# Tuning a helical minibinder against a Peniophora protease domain

How does a helix grip a surface that mixes exposed hydrophobic side chains with acids, amides and loop backbone? Nonpolar groups need close-fitting cover, while any polar group buried along the way needs a partner to replace water. That was the problem posed by this site on a ubiquitin-like protease family profile domain-containing protein from an unclassified Peniophora.

Target sequence: MSSALPDPDATLTPLLPSSLYICLVQIPIPDKFHWALYVTDSQSTATCHQWTEHPGARNAGKAEGYKINVDLPFVTDMTDTNVQNIAFIRINAYRPPPSLTVTEYMKQLFDGIFEGYPTIFENRRKGITCRTWLMRALERLRVAGHFPGLSAAEVATYEHSAIEIGKRAEVPVMVEGNMRIVTEVTAM

Starting binder, 68 residues: RRRRRRTRRERRREYRRKLRELRRLVKRVEESGSPDDFNDLRDFASNNPDDYNEKLHKQALRFLDDLE

Predicted complex (target, then binder):
């Protein structure tokens, strides 16, 4: 967290190069979050990978889909739709691919995790959420060798760890009168 | 005639207020299931579409689509 970030309406959160972050975003259900995965290249330019509501025709007929936002030179306390980012949580065990283009590598790796259904209700009944999508993405990263030495069970523990970090990080966001509303930037 | 820009403090306070209200309305619908509570949530979501909580309002509308 930086106290000197320039911002009329947002705080710039510096992300480390060649790193992997879980981002937890505030939603209208307490103690739950929207989950997104941020991957930085060697220049700290980020790409956001997530399972979320469809904005485009590519996923016509489906309630949710895999969405990618490329070329993000920085992140802020708020999303581009003015929703509070609660935490960016770096996974220390992550080792980047040797690929020249991390973004295309990850796009191929994460493709097809879920098909998705026409309604949110159908997705939830099948266990399809932004959180379960992200956990499957982490397992794909593990299988591809990006968490050397970690078992599937050890990677699965990141889910609970991230939730606990998110719960703690949300407390100050909701304190009335608190002017220091900043996204938690940490590691696990 | 220009609208006065809200300060960072004012925007954050309004965000927190709107989120608390949305959470309260969602909880009431889940607990009661009453038509009045459902209409209150729908009214809130419809009346706050684009100022500062656009994603929250879209999530509220999608939550309404998932209720009977």

All structures and binding outcomes here were computed, and none was checked by experiment. Each design added mutations to the incumbent, the best binder so far, and was compared with it.

## Design 1: Tyr15Asn

With Tyr15Asn, predicted affinity fell. On the binder's first helix, Tyr15 had lain against target Met78 and Val83 and hydrogen-bonded to Gln26 and the Gln84 backbone. The mutant could not be placed reliably, perhaps because asparagine was too short to span that patch.

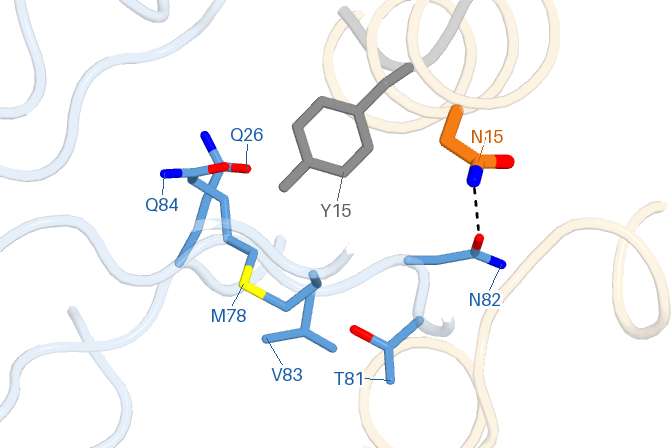
Tyr15Asn near target Gln26, Met78, Val83 and Gln84, with the old side chain gray, the new one orange and target residues blue. Each close-up shows one of several predicted models, with close polar atoms joined by dashes; only those that persist from model to model count as bonds in the text.

## Design 2: Arg16Leu

Introducing Arg16Leu raised predicted binding greatly. Arg16, also on the first helix, had touched target Met174 and Ile181 and hydrogen-bonded to the backbone of Val173 and Asn178. Leucine kept the Met174 contact, binder Arg12 took over those backbone bonds, and binder Arg11 gained a salt bridge to target Asp7. Leucine probably suited the nonpolar spot while a neighbor did the polar work. This became the incumbent.

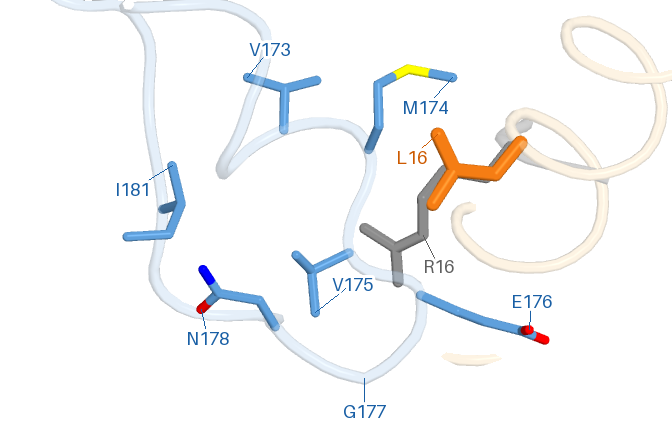
Arg16Leu beside target Val173, Met174, Asn178 and Ile181.

## Design 3: Arg8Pro + Tyr15Phe + Asp51Pro

This trio was a predicted setback. Pro8 still touched target Asp9 but lacked arginine's bond to its backbone. Phe15 stayed against target Val83 and Gln84 without tyrosine's hydrogen bonds, and position 51 made no lasting contact either way. Binder Arg12 also lost its backbone bonds. The polar losses may have mattered, but no single mutation could be blamed.

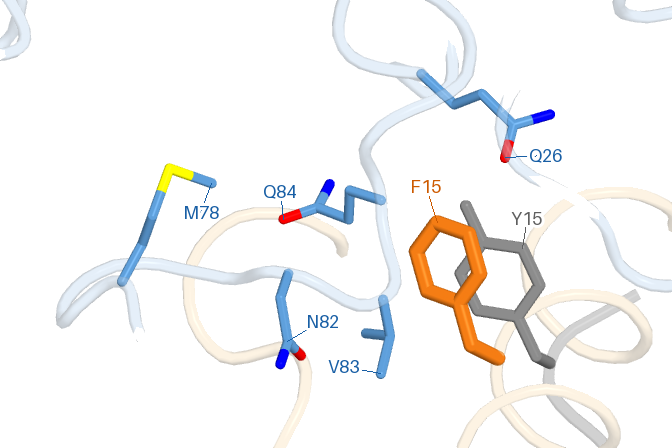
Tyr15Phe among target Gln26, Met78, Val83 and Gln84.

## Design 4: Arg8Pro + Arg13Ala + Arg23Trp

The mutant was predicted to be strongly affinity-reducing, and no dependable complex emerged. Binder Arg8 had bonded to the target's Asp9 backbone, while Arg13 only grazed Glu176. Arg23 had covered target Pro28 and Pro30, bonded to the Ile27 backbone and paired with Glu170. With all these arginines changed together, the cause stayed unresolved.

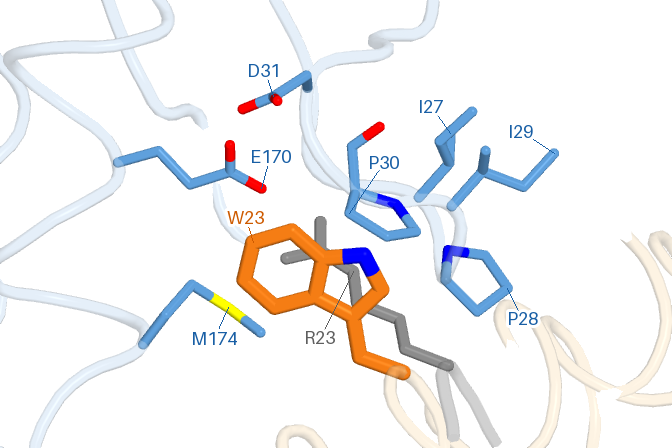
Arg23Trp near target Ile27, Pro28, Pro30 and Glu170.

## Design 5: Leu56Ile

With Leu56Ile on the third helix, modelled affinity dropped sharply. Leucine had rested against target Val83, whereas isoleucine only brushed Pro28, and binder Val26 lost touch with target Ile29 and Pro30. The two side chains are isomers, so shape was the likely issue: branching close to the backbone may have disturbed how the helices sat.

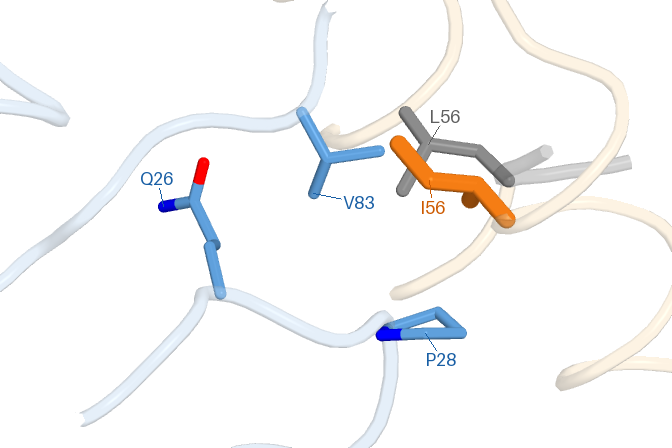
Leu56Ile with target Gln26, Pro28 and Val83.

## Design 6: Arg23Val + Glu68Ser

Introducing this pair lowered predicted binding severely and left the binder's placement uncertain. Glu68, at the binder's tip, had made no stable contact, so suspicion fell on position 23. Valine could offer neither arginine's reach across the target's prolines nor a partner for Glu170.

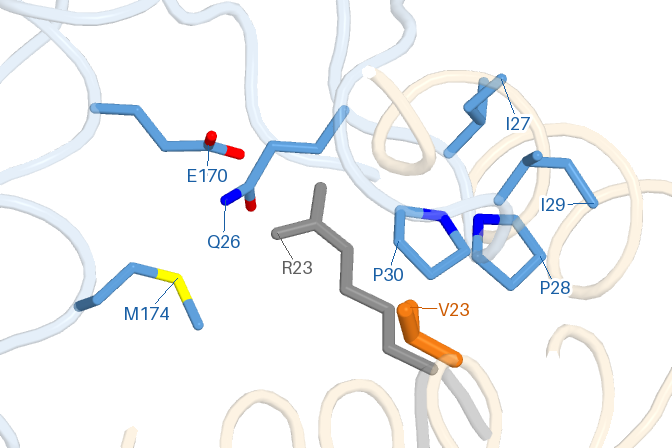
Arg23Val, overlaid on the incumbent's pose, near target Pro28, Pro30 and Glu170.

## Design 7: Tyr15Phe

Tyr15Phe alone was a large predicted setback. Without the hydroxyl, the ring lost its hydrogen bonds to target Gln26 and the Gln84 backbone, left Met78 and Val83, and touched only Gln84. Binder Leu56 also came off target Val83. In this binding arrangement, the hydroxyl apparently helped hold the ring in place.

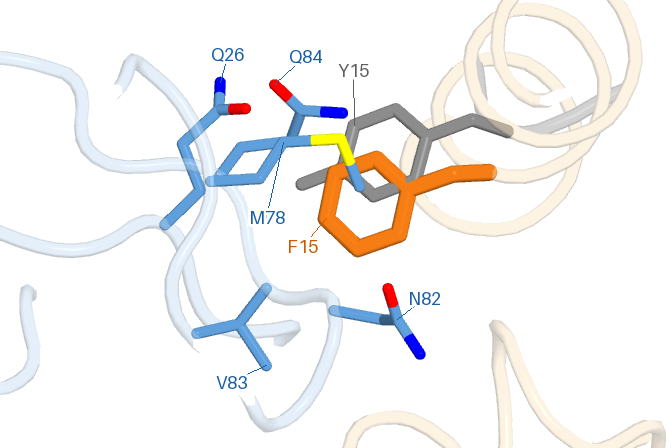
Tyr15Phe beside target Gln26, Met78, Val83 and Gln84.

## Design 8: Arg9Glu + Arg12Tyr + Leu19Asp

This mutant was classed as strongly affinity-reducing in the modelling and had no credible binding mode. Binder Arg9 and Arg12 had touched target Met179, with Arg12 also supplying backbone hydrogen bonds. Leu19 had covered target Gln26 and Met174. Losing those bonds or burying a carboxylate against methionine could each have been costly.

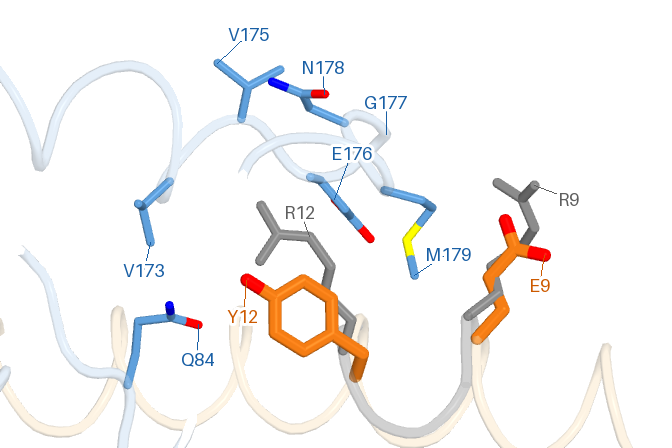
Arg12Tyr and Arg9Glu, overlaid on the incumbent's pose, near target Val173, Asn178 and Met179.

## Design 9: Phe38Met + His57Asn

With these mutations on the second and third helices, predicted affinity rose. Neither position held a persistent target contact before or after. Binder Tyr15 actually lost target Met78, and binder Asp66 lost Ile120, so the contacts did not explain the gain. Both mutations were carried forward in the new incumbent.

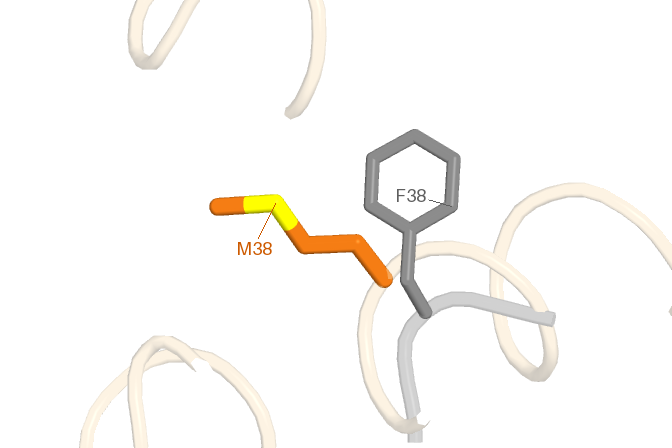
Phe38Met, with no target residue close enough to draw.

## Design 10: Arg23Asn + Lys55Gln

Introducing this pair greatly weakened predicted binding. Gln55 preserved lysine's contacts with target Thr81 and Val83. Asn23, however, touched only target Pro30, giving up Pro28, the Ile27 backbone and the Glu170 salt bridge. Binder Arg12 lost its backbone bonds too. The shorter side chain at 23 was the likelier culprit, though it was not isolated.

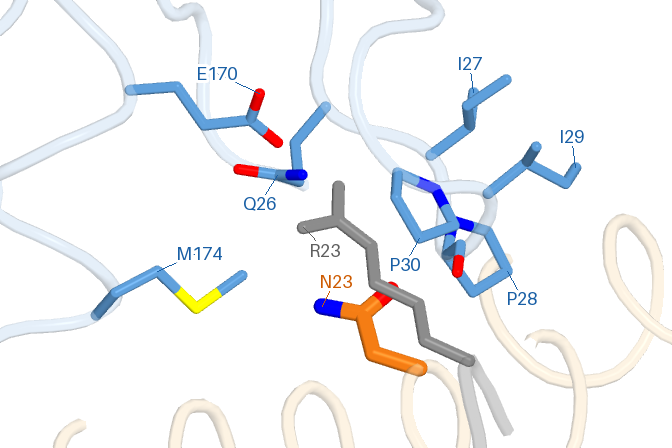
Arg23Asn near target Ile27, Pro28, Pro30 and Glu170.

## Design 11: Arg11Lys + Leu22Pro + Val26Phe

This combination was a major predicted setback, yielding no trustworthy complex. Binder Arg11 had paired with target Asp7 and Asp9, while binder Leu22 and Val26 had covered the target's Pro28–Ile29–Pro30 stretch. Proline may have kinked the first helix, or phenylalanine may have crowded that loop.

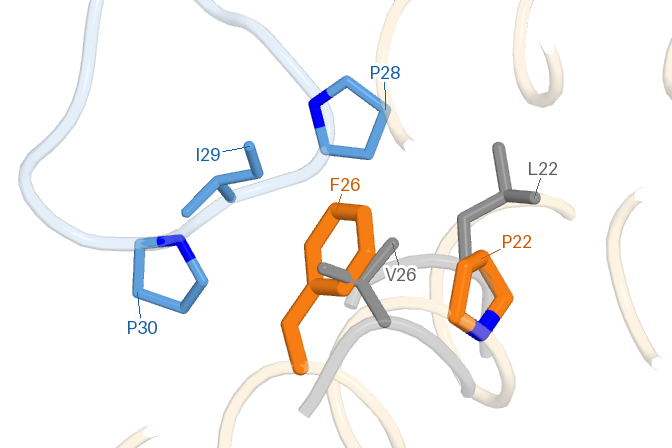
Val26Phe and Leu22Pro facing target Pro28, Ile29 and Pro30.

## Design 12: Tyr15Ile + Leu56Phe

The prediction for this mutant was affinity-reducing. Phe56 kept target Val83 and added Pro28, but Ile15 merely skimmed Asn82, abandoning tyrosine's hydrogen bonds and nonpolar contacts. Binder Arg12 traded its backbone bonds for a salt bridge to target Asp77. The gains apparently did not cover the losses.

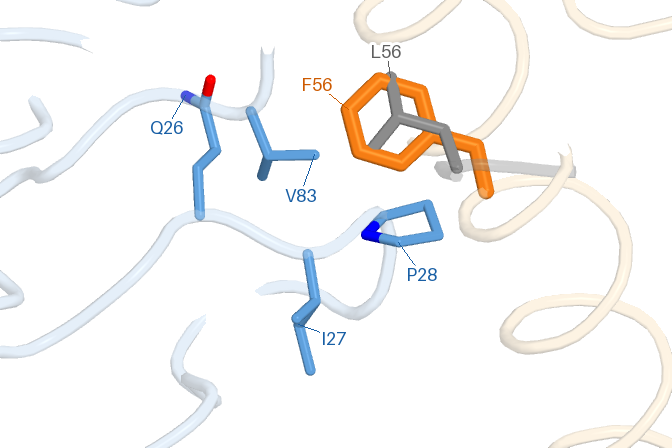
Leu56Phe with target Gln26, Ile27, Pro28 and Val83.

## Design 13: Tyr15His + Leu56Phe + Asp66Glu

With these mutations, computed affinity declined. Phe56 left target Val83 for Gln26, Ile27 and Pro28, and the longer Glu66 reached Ile120 and formed a salt bridge with target Arg124. His15, though, held no consistent contact. As in the previous design, new third-helix contacts seemed unable to offset a disengaged position 15.

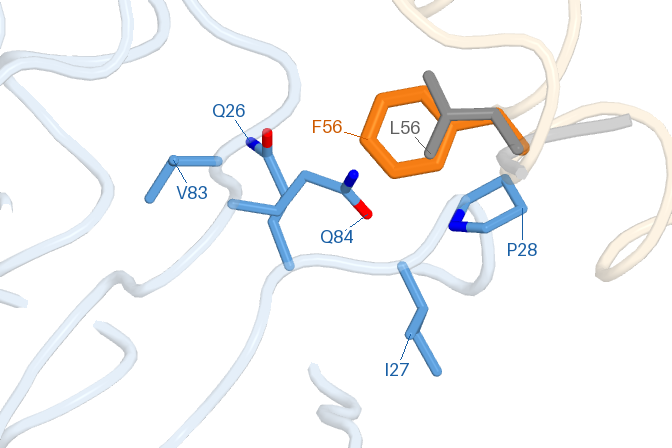
Leu56Phe beside target Gln26, Ile27, Pro28 and Val83.

## Design 14: Arg8Pro + Tyr15Phe + Arg23Trp

Introducing this trio raised predicted binding and produced a new incumbent. The binder settled into a different position. Trp23 retained target Pro28 and Pro30, extended over Met174 and Val175, and hydrogen-bonded to Glu170. An indole suits such a spot, offering a broad nonpolar face plus an NH donor.

Pro8 gave up arginine's contacts with target Asp9, Thr11 and Asp77. Phe15 lost tyrosine's hydrogen bonds and lay against target Asn82 and Val83. Binder Arg12 moved to target Asp77, Gln84 and the Val83 backbone, leaving binder Arg20 bonded to the Val173 and Asn178 backbone. Each mutation had appeared in a losing design, so the benefit probably depended on the combination or its background.

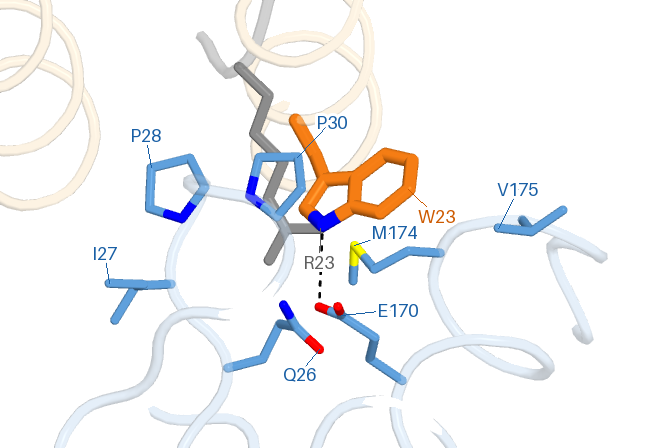
Arg23Trp among target Pro28, Pro30, Glu170, Met174 and Val175.

## Design 15: Arg20Glu

Arg20Glu was a severe predicted setback, with no well-defined complex. Besides touching target Met174 and Gly177, Arg20 had hydrogen-bonded to the Val173 and Asn178 backbone, presumably at carbonyl oxygens. Glutamate cannot donate such bonds, and its negative charge would face those oxygens unfavorably.

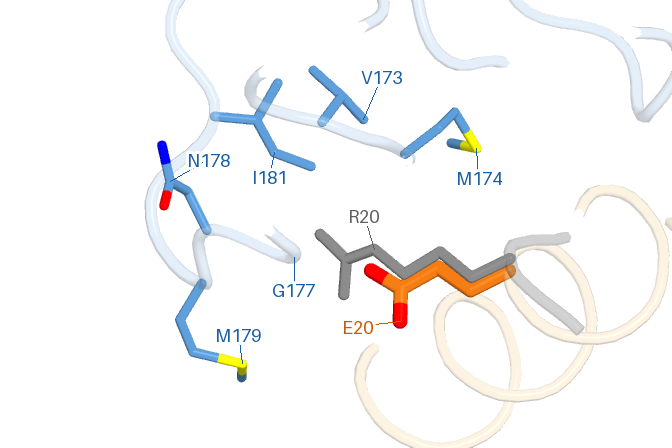
Arg20Glu, overlaid on the incumbent's pose, near target Val173, Met174, Gly177 and Asn178.

## Design 16: Leu16Lys + Gln59Gly

This mutant was predicted to be strongly affinity-reducing and could not be positioned with confidence. Binder Leu16 had nestled against target Gln84 and Ile181, and binder Gln59 against Ile27 and Pro28. Lysine returned a charge to a spot where leucine had outperformed arginine, while glycine removed a contact surface and may have loosened the third helix.

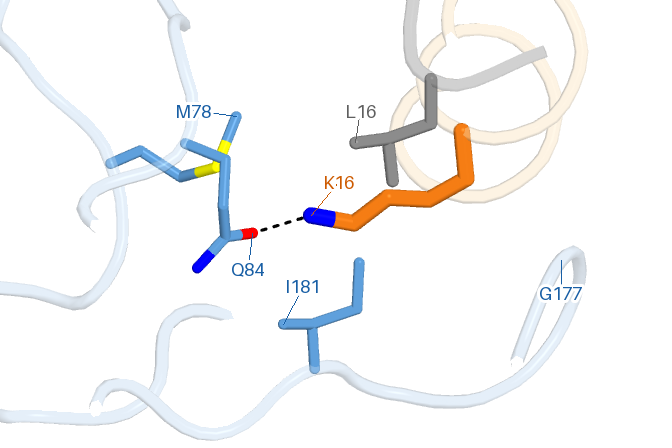
Leu16Lys near target Met78, Gln84, Gly177 and Ile181.

## Design 17: Leu22Tyr + Trp23Leu

With this pair, predicted affinity fell steeply, and no reliable placement remained. Binder Leu22 had sat against target Pro28, where tyrosine may have been too bulky. Leucine at 23 lacked both tryptophan's breadth and its donor for target Glu170. Either mutation could have been responsible.

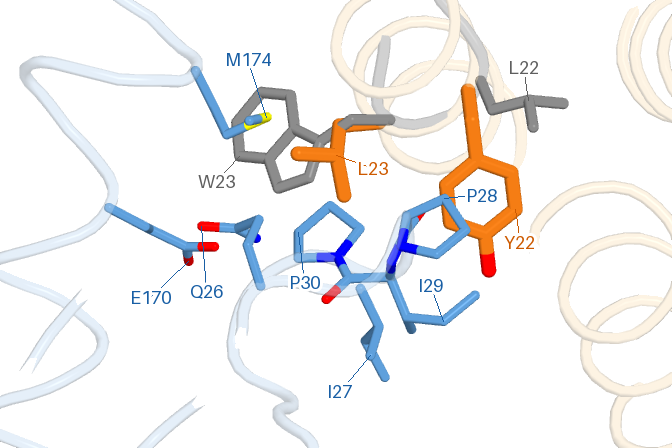
Trp23Leu and Leu22Tyr, overlaid on the incumbent's pose, near target Pro28, Pro30, Glu170 and Met174.

## What this target wants from a binder

Design 14 was the best overall, with a confidently modelled interface and far better predicted binding than the start. It carried Arg8Pro + Tyr15Phe + Arg16Leu + Arg23Trp + Phe38Met + His57Asn.

Final binder: RRRRRRTPRERRREFLRKLRELWRLVKRVEESGSPDDMNDLRDFASNNPDDYNEKLNKQALRFLDDLE

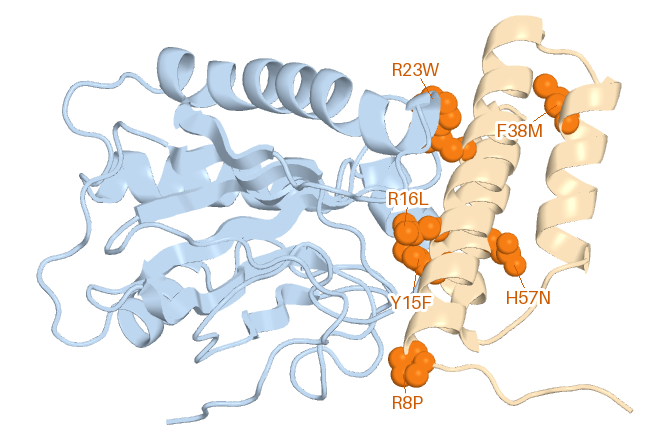
The final complex, with the target pale blue, the binder pale orange and side chains that differ from the start shown as orange spheres.

The predictions favored a first helix with a nonpolar face: leucine at 16 against target Ile181, and Leu19, Leu22 and Val26 along the target's Ile27–Pro30 loop. Binder Leu56, Gln59 and Phe63 met that loop from the third helix. Position 23 did best with a large hydrogen-bond donor, arginine or tryptophan, spanning the target's prolines and Glu170.

They also favored an arginine bonded to the target's Val173 and Asn178 backbone, ultimately binder Arg20, with Arg12 serving target Asp77 and Gln84. Position 15 preferred a six-membered aromatic ring near target Val83: tyrosine in the original arrangement, phenylalanine only in the shifted one.

The clearest things to avoid were glutamate at 20, isoleucine at 56 and asparagine at 15. Smaller residues at 23, charge at 16 or 19, and proline or glycine at helical contact positions 22 and 59 were also disfavored, though that evidence came mostly from combined mutations.